# Self-Test: Reading a Nanobody Interface on a Thioesterase

The target is a thioesterase from Alphaproteobacteria, an enzyme family that cleaves thioester bonds; the chain shown may be one domain of it. The binder is a nanobody, which meets its target mainly through three loops, CDR1, CDR2 and CDR3.

Target sequence: MDPVADDFDELGHVNNAVYLKWAQEIAVRHWSLIATPEMKAKWLWVVLRHEIDYRDPILPGDGVIARTWLGAAEGPRFDRFVDIRKPGAARAAASVKSTWVMIDAATRRPKRVGAEIFEAFGVSLSLSPSPGD

Starting binder sequence: EVQLVESGGGLVQPGGSLRLSCVGSGRNLFLYDMGWYRQAPGQEPEFLARINPFDGIKYADSVKGRFTISRDLAKSTVYLQMDYLKPEDTAVYYCNAEAIITRREAWGQGTQVTVSS

A model of the two together, with the target as the first chain:
Amino acid sequence: MDPVADDFDELGHVNNAVYLKWAQEIAVRHWSLIATPEMKAKWLWVVLRHEIDYRDPILPGDGVIARTWLGAAEGPRFDRFVDIRKPGAARAAASVKSTWVMIDAATRRPKRVGAEIFEAFGVSLSLSPSPGD
Amino acid sequence: EVQLVESGGGLVQPGGSLRLSCVGSGRNLFLYDMGWYRQAPGQEPEFLARINPFDGIKYADSVKGRFTISRDLAKSTVYLQMDYLKPEDTAVYYCNAEAIITRREAWGQGTQVTVSS
Repeated sequence: MDPVADDFDELGHVNNAVYLKWAQEIAVRHWSLIATPEMKAKWLWVVLRHEIDYRDPILPGDGVIARTWLGAAEGPRFDRFVDIRKPGAARAAASVKSTWVMIDAATRRPKRVGAEIFEAFGVSLSLSPSPGD
Repeated sequence: EVQLVESGGGLVQPGGSLRLSCVGSGRNLFLYDMGWYRQAPGQEPEFLARINPFDGIKYADSVKGRFTISRDLAKSTVYLQMDYLKPEDTAVYYCNAEAIITRREAWGQGTQVTVSS
């Protein structure tokens, strides 16, 4: 992806909020590639929290590479990581952790992330033993 | 408030194709279900297609297989590709946005599509 003119602040650096825009865009793209049409109609996602480290500015003329992968799931929550960097850079320009909440599209209520979601993303569910279960 | 502007309407012959565009401004489209409706003179508005922020799609039976809704997140734009157009597709076409949380709606001003020899 390449930054556009509106992505830069008055100092000529990529606006810090733009990194979150890119993190959301890659997350939606990942879902779109792996989800079935039925899953796309049934499930929505809302962001509960973004955590971002700004490490290196991105300037006009820089290219951008974003990579994403999933972290832990707990109930309706699913963590996602995004690495944003210039092509060839050894270090990320920004690192993002996002906590997404899965929502039933019909009821608009949170729903536990289940096996069909893990299978679609190609990840394993590891359940921790619970006291008293 | 999200503001919607439709474009791409016009005159086309039967069997032809058009692509409508709806550009949203003022708000992030990730917060909205986006849809297309049409209204011919003297008729009730007719639902055509809807796309949610995560690419869940629904079509009205009357246009399924001929119309395709899509979106471009980077351009804040929703499209309606209309193929195999018929004279009965003649109408004003409206873009609609429904906020996911509040259910409040916004409408564009419409774009005329005329299918005639």

Numbering runs sequentially along each chain.

The chemical problem is a mixed surface. The target offers greasy and aromatic side chains (V28, W31, L44, W45, W100) beside polar or charged ones (Q24, S32, K40, R108). The starting binder sets F54 among the greasy group and F30 against Q24 and V28. Its D33 forms a salt bridge with R108, N52 hydrogen-bonds to the backbone of K40, and D55 hydrogen-bonds to S32. The backbone of I100 hydrogen-bonds to R108, while R103 brings a like charge near that same arginine.

Structures and binding effects alike are computed, judged in silico by how well a model rates each interface; nothing is measured, and whether any design really binds is unknown. Each mutant is built on the best design so far and compared with it.

## P53Y

Problem: In CDR2, would P53Y tighten or loosen the grip on the target?

Solution: Loosen it, by prediction, so the starting design stays the best so far. P53 only grazes V28 and L44, and the model finds no dependable placement for Y53. Losing proline's rigidity may unsettle the loop.

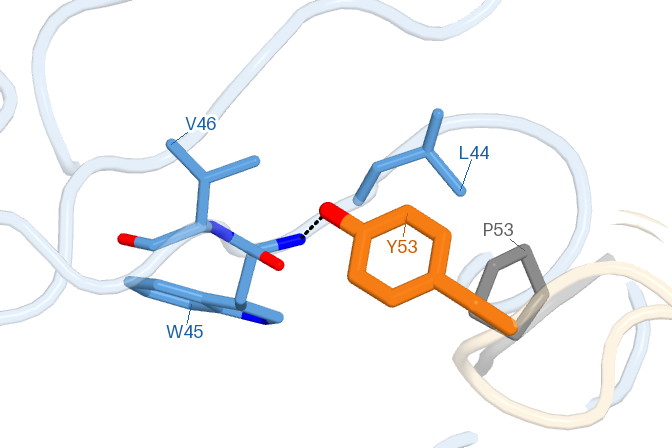
Close-up of P53Y, with the old side chain in gray, the new one in orange and target residues L44, W45 and V46 in blue. Each close-up shows one of several predicted models, with close polar atoms joined by dashes; the discussion ignores those that don't recur across predictions.

## F54Y/G56A

Problem: Could F54Y/G56A, two CDR2 mutations, weaken the interaction with the target?

Solution: Yes, the prediction is that they weaken it, and neither is kept. F54 packs against V28, W31, L44, W45 and W100, while G56 lightly touches K40 and A41. The mutant's pose is too uncertain to read new contacts, so they don't explain the result or separate the two mutations.

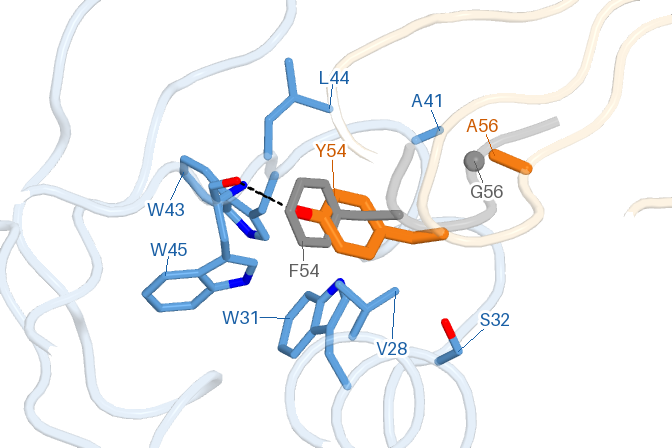
Close-up of F54Y/G56A beside target residues V28, W31, A41, L44 and W45.

## N28H/F30H/N52Y

Problem: With N28H/F30H in CDR1 and N52Y in CDR2, is binding to the target tightened or loosened?

Solution: Loosened, by the model's reckoning; the best design so far is unchanged. N28 brushes Q24, F30 packs on Q24 and V28, and N52 packs on L44 while its side chain hydrogen-bonds to the backbone of K40. None of the replacements settles into a trustworthy position. Histidine is more polar than phenylalanine, which may suit V28 less, but the three mutations cannot be told apart.

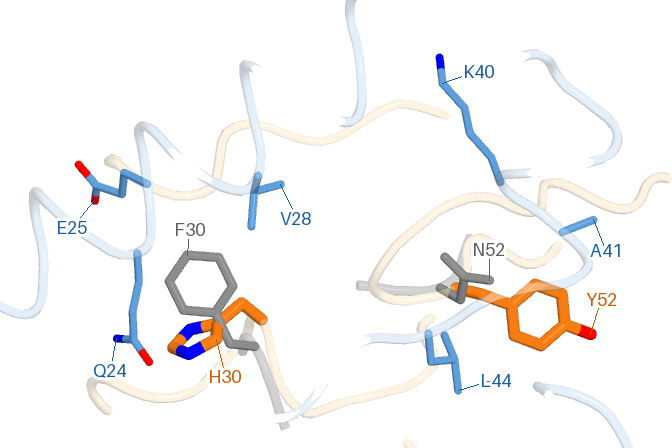
Close-up of F30H and N52Y, the variant laid onto the earlier design's pose, near target residues Q24, V28, K40 and L44.

## G56N

Problem: Would the G56N variant, changed in CDR2, bind the target weaker than the best design so far, or stronger?

Solution: Weaker, most likely, on the model's evidence, so G56 stays. This glycine sits lightly beside K40 and A41, and N56 has no reliable modelled contacts. A larger side chain may crowd this close spot.

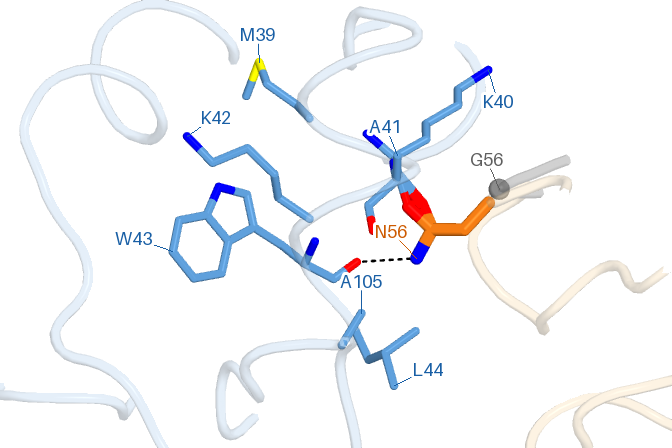
Close-up of G56N near target residues K40, A41 and K42.

## F30Y/P53V

Problem: If we introduced F30Y in CDR1 and P53V in CDR2, should we expect the binder to improve?

Solution: No, a predicted decline, and both mutations are dropped. F30 packs on Q24 and V28; P53 makes only slight contact with V28 and L44. The model cannot place the mutant with confidence. P53V again gives up proline's rigidity, a possible cost, though F30Y may be equally to blame.

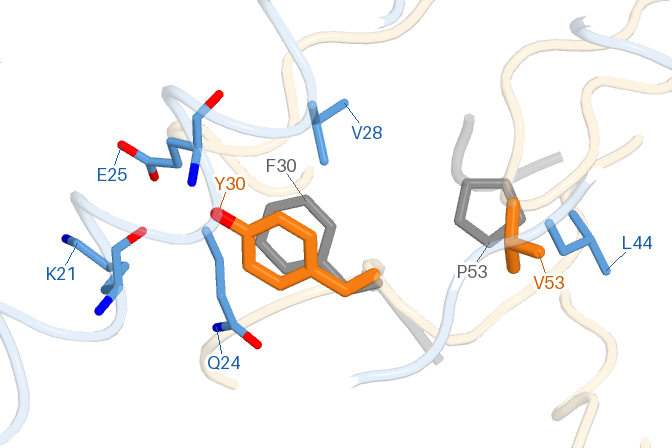
Close-up of F30Y/P53V, the variant laid onto the earlier design's pose, near target residues Q24, E25, V28 and L44.

## N28Y/I100L

Problem: Does N28Y/I100L, pairing a CDR1 mutation with a CDR3 one, confer improved recognition of the target?

Solution: No, recognition is predicted to worsen, and the starting design remains the best so far. N28 has a faint contact with Q24, and I100 hydrogen-bonds to R108 through its backbone. The new contacts cannot be read with any certainty. Since leucine is about as greasy and large as isoleucine, the old contacts offer no clear reason.

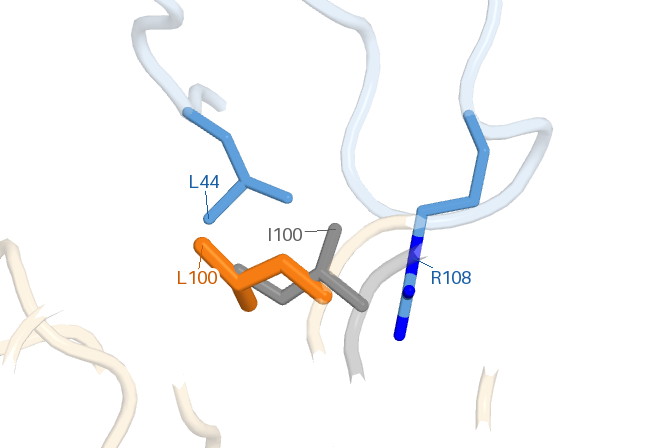
Close-up of I100L near target residues L44 and R108.

## G56A

Problem: Would G56A, now on its own in CDR2, tighten or loosen the grip on the target?

Solution: Loosen it, the model suggests, so glycine is retained. G56 lies lightly against K40 and A41, and A56 gets no firm placement. The mutation adds only a methyl group, and the contacts do not show why that should cost anything.

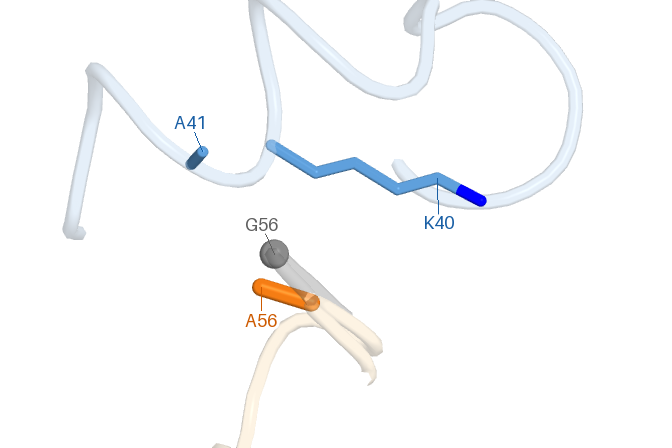
Close-up of G56A near target residues K40 and A41.

## F30M/G56A/E98W

Problem: Could F30M/G56A/E98W, one mutation in each CDR, weaken the interaction with the target?

Solution: Unlikely; it is predicted to strengthen it, and all three mutations are carried forward. The pose shifts. M30 packs on E25, V28 and R29, where F30 met Q24 and V28; A56 now packs on K40 and A41. E98 had no steady target contact, but W98 packs on V46, I103 and R108. N28 gains a hydrogen bond to E25, while the D55 bond to S32 and the I100 backbone bond to R108 disappear. Tryptophan's broad aromatic surface may help, but the trio shares the credit.

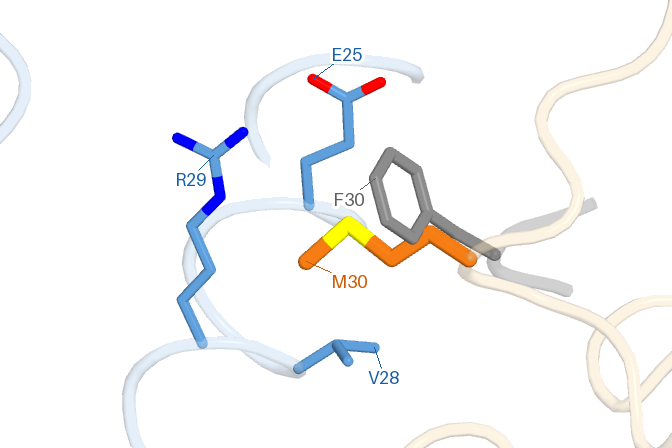
Close-up of F30M, the old binder laid onto the new pose, near target residues E25, V28 and R29.

## F54E/A56Q/I101N

Problem: With F54E/A56Q in CDR2 and I101N in CDR3, is binding to the target tightened or loosened?

Solution: Loosened, and by a large predicted margin; none is kept. F54 packs on V28, W31, K40, L44 and W45, A56 on K40 and A41, and I101 on Q24 and V47. The mutant has no settled pose. Glutamate probably sits poorly in F54's largely greasy surroundings, though the loss belongs to all three mutations together.

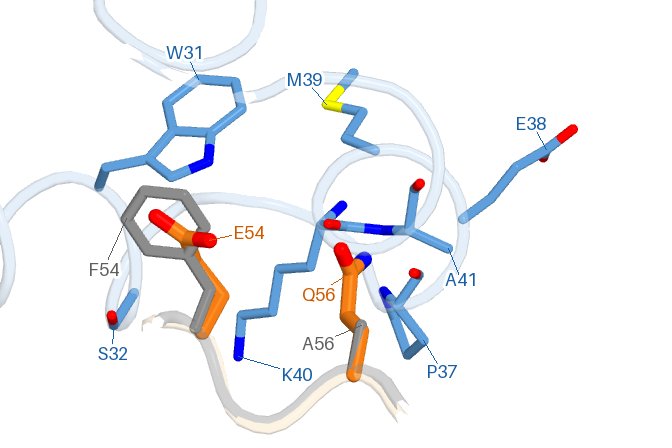
Close-up of F54E/A56Q, the variant laid onto the earlier design's pose, near target residues W31, S32, K40 and A41.

## D33N/R103E

Problem: Would the D33N/R103E variant, changed in CDR1 and CDR3, bind the target weaker than the best design so far, or stronger?

Solution: Much weaker, most likely, according to the model, so both original residues stay. In the current pose D33 lightly meets L44 and R108, and R103 packs on V46. The mutant's contacts are left unresolved. D33N removes a negative charge near the positive R108, a plausible loss, but R103E changes at the same time.

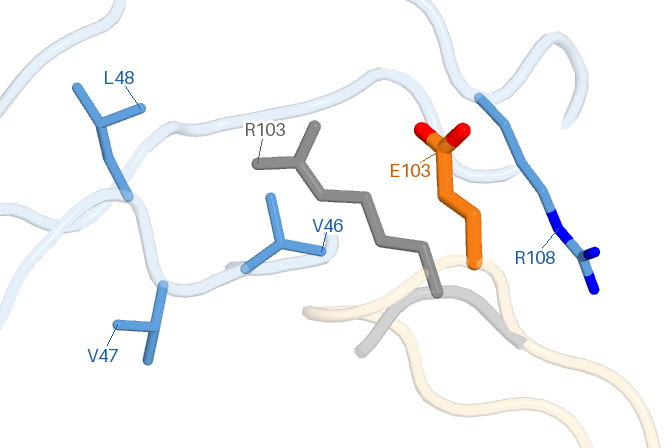
Close-up of R103E, the variant laid onto the earlier design's pose, near target residues V46, V47 and R108.

## N28D/F54Y

Problem: If we introduced N28D in CDR1 and F54Y in CDR2, should we expect the binder to improve?

Solution: Yes, a large improvement is predicted, and both mutations join the best design so far. D28 gives up N28's hydrogen bond to E25 and finds no steady partner. Y54 keeps F54's packing on V28, W31, K40 and L44, and its side chain hydrogen-bonds to the backbone of W45. That added bond may explain the gain, though the pair leaves the credit open.

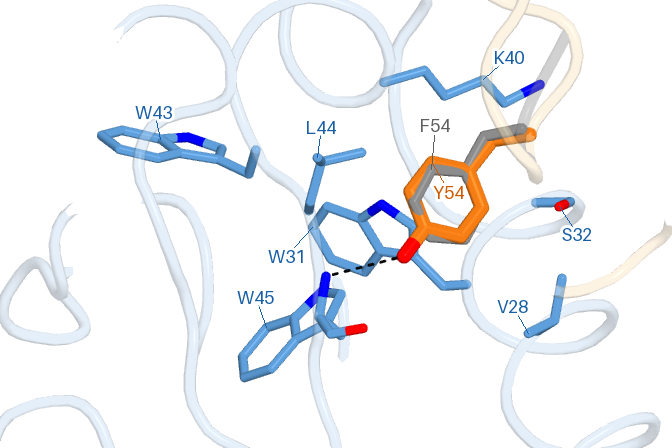
Close-up of F54Y near target residues V28, W31, K40, L44 and W45.

## M30F/Y54F/I101G

Problem: Does M30F/Y54F/I101G, with one mutation in each CDR, confer improved recognition of the target?

Solution: No, recognition is predicted to worsen greatly, and nothing is carried forward. M30 packs on E25, V28 and R29; Y54 has its packing and its bond to the backbone of W45; I101 packs on Q24 and V47. The model commits to no arrangement for the replacements. Glycine removes I101's greasy side chain, a likely cost, but one shared with two other mutations.

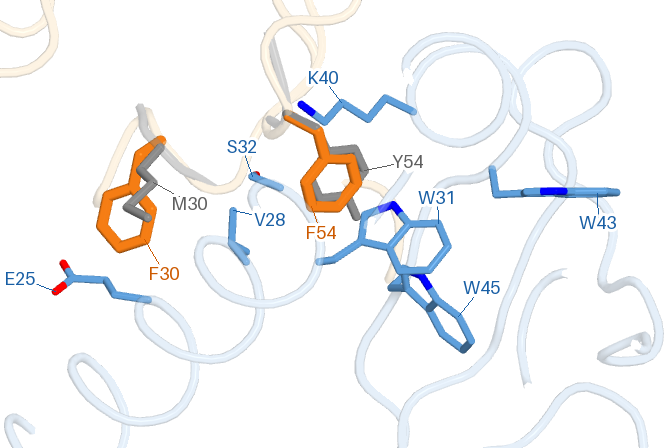
Close-up of M30F and Y54F, the variant laid onto the earlier design's pose, near target residues E25, V28, W31 and W45.

## L31M/R103N

Problem: Would L31M in CDR1 and R103N in CDR3 tighten or loosen the grip on the target?

Solution: Loosen it severely, by prediction; L31 and R103 remain. M31 still packs on Q24, as L31 did. R103 packs on V46 and its side chain hydrogen-bonds to the backbone of V47, whereas N103 merely skims R108. The pose shifts, I100 gains packing on L44 and V46, and the D33 salt bridge with R108 is lost. Asparagine's shorter side chain may be part of the trouble, though L31M is not excluded.

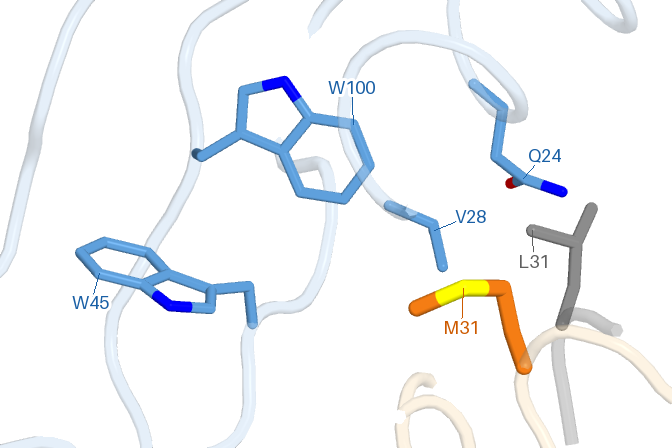
Close-up of L31M near target residues Q24, V28, W45 and W100.

## I101N

Problem: Could I101N, alone in CDR3, weaken the interaction with the target?

Solution: Yes, it likely weakens it a great deal, the model indicates, and I101 is kept. I101 packs on Q24 and V47. N101 instead packs on V46, and its side chain hydrogen-bonds to the backbone of V47. E105 gains a salt bridge with R108, but D33 loses its own, and L31 leaves Q24. Swapping a greasy side chain for a polar one probably costs more than these new contacts return.

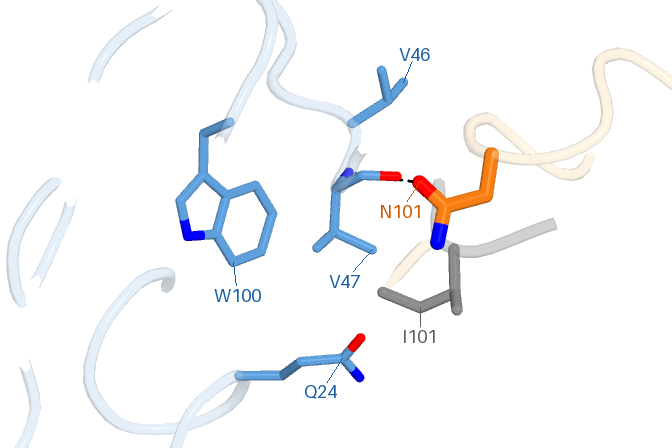
Close-up of I101N near target residues Q24, V46, V47 and W100.

## A99S

Problem: With A99S in CDR3, is binding to the target tightened or loosened?

Solution: Tightened, by the model's estimate, and S99 enters the best design so far. Neither A99 nor S99 has a steady target contact. Its neighbors change instead: I100 gains packing on V46, and I101 on W100. Any benefit therefore seems indirect, and the contacts do not show how serine brings it about.

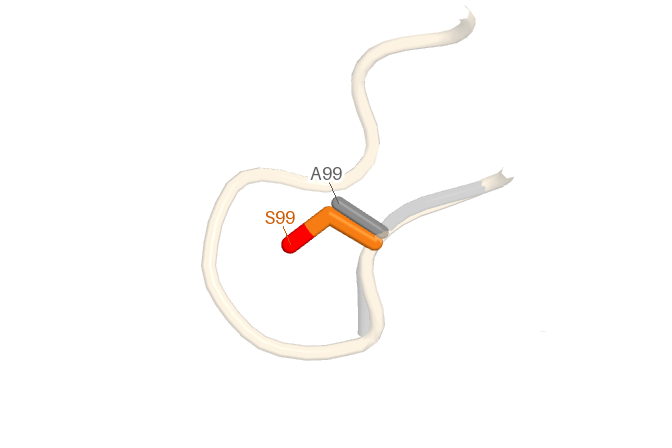
Close-up of A99S, with no target residue close enough to be drawn.

## R50V/Y54R

Problem: Would the R50V/Y54R variant, changed twice in CDR2, bind the target weaker than the best design so far, or stronger?

Solution: Far weaker, most likely, in the model's view, so both mutations are rejected. R50 sits near R108, with like charges facing; Y54 packs on V28, W31, K40 and L44 and bonds to the backbone of W45. No clear pose emerges for the mutant. Y54R puts a positive charge near K40 and among greasy residues, a plausible fault, but R50V is not cleared.

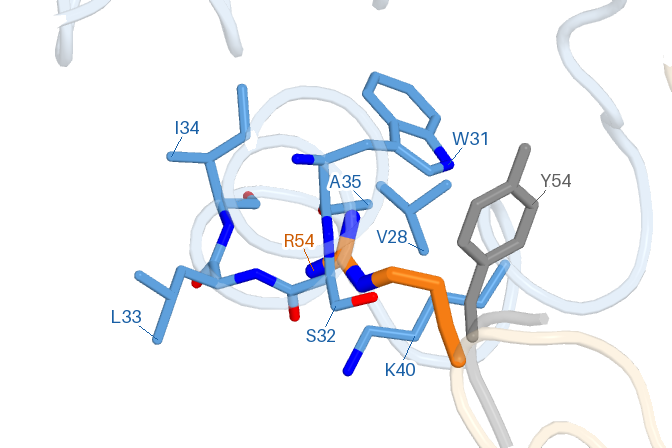
Close-up of Y54R, the variant laid onto the earlier design's pose, near target residues V28, W31, S32 and K40.

## D33W/Y54I

Problem: If we introduced D33W in CDR1 and Y54I in CDR2, should we expect the binder to improve?

Solution: No, expect a steep decline, by prediction; D33 and Y54 stay. D33 holds its salt bridge with R108, and Y54 has its packing and its backbone bond to W45. The replacements have no position the model trusts. Tryptophan cannot supply D33's negative charge, which may matter, while isoleucine also lacks tyrosine's hydroxyl and ring.

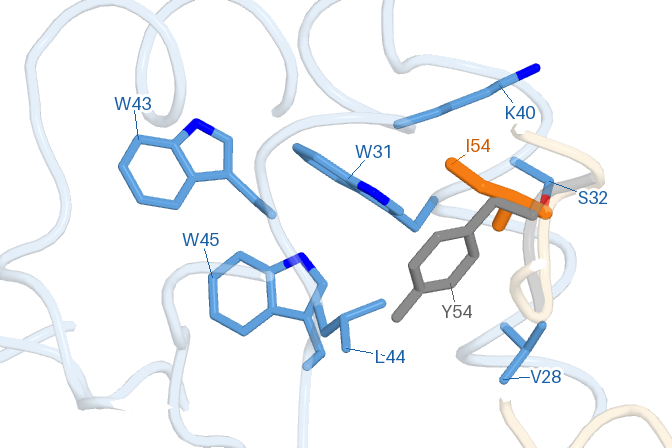
Close-up of Y54I, the variant laid onto the earlier design's pose, near target residues V28, W31, K40, L44 and W45.

## Y54F

Problem: Does Y54F, alone in CDR2, confer improved recognition of the target?

Solution: No, recognition is predicted to worsen, so Y54 remains. F54 still packs on V28, W31, K40 and L44, and adds W45, but the hydrogen bond to W45's backbone is gone. I101 also loses its packing on W100. With the ring retained, the missing hydroxyl is the likeliest cause.

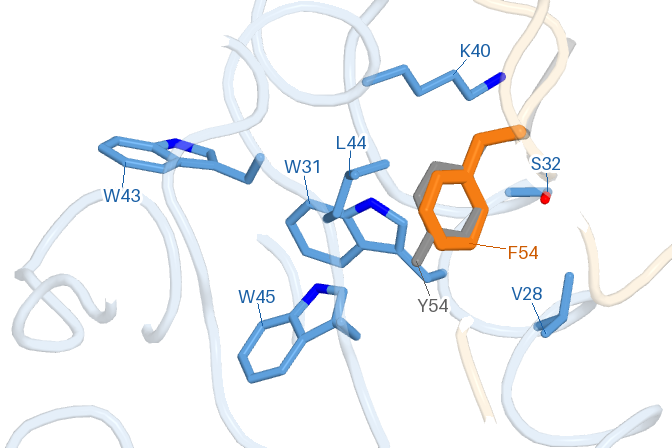
Close-up of Y54F near target residues V28, W31, K40, L44 and W45.

## The overall best design

The overall best is the A99S mutant, which carries N28D/F30M/F54Y/G56A/E98W/A99S relative to the start. Its predicted binding is far better than the starting design's, with a confidently modelled interface.

Final binder sequence: EVQLVESGGGLVQPGGSLRLSCVGSGRDLMLYDMGWYRQAPGQEPEFLARINPYDAIKYADSVKGRFTISRDLAKSTVYLQMDYLKPEDTAVYYCNAWSIITRREAWGQGTQVTVSS

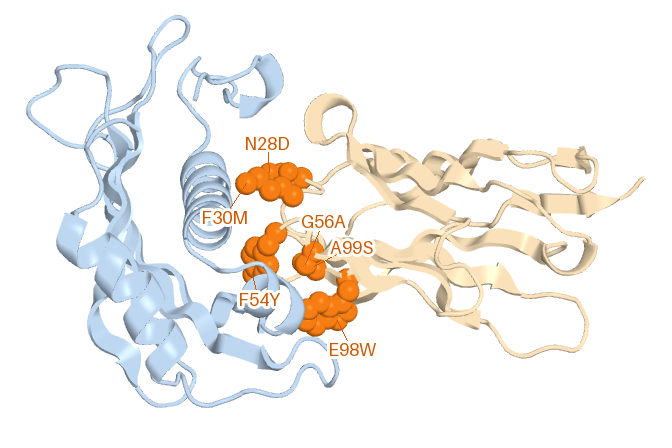
The whole final complex, with the target in pale blue, the binder in pale orange and the side chains that differ from the start as orange spheres.

## What this target wants from a binder

The predictions favor an aromatic side chain with a hydroxyl at position 54: tyrosine packs among V28, W31, K40 and L44 and bonds to the backbone of W45. Y54F alone supports the hydroxyl's value, although F54Y fared poorly beside G56A in the starting design. Charged residues are best avoided here, as both charged variants came out far worse, albeit in combinations.

At 101, they favor a greasy side chain facing Q24, V47 and W100; I101N alone is strongly disfavored. At 33, a negative charge opposite R108 looks worth keeping, and at 103, arginine's long reach to V46 and the backbone of V47. Both of those lessons rest on paired mutations. N52, bonding to K40's backbone, and P53 are also sensible to leave alone.

W98 offers broad aromatic packing on V46, I103 and R108, and M30 packs on E25, V28 and R29, but they arrived together with A56. Alanine at 56 depends on its setting: disfavored alone in the starting design, accepted in that trio. Larger side chains there fared worse, though only G56N was tried alone. S99 is favored without a contact to explain it, and D28, near the like-charged E25, earns no separate credit.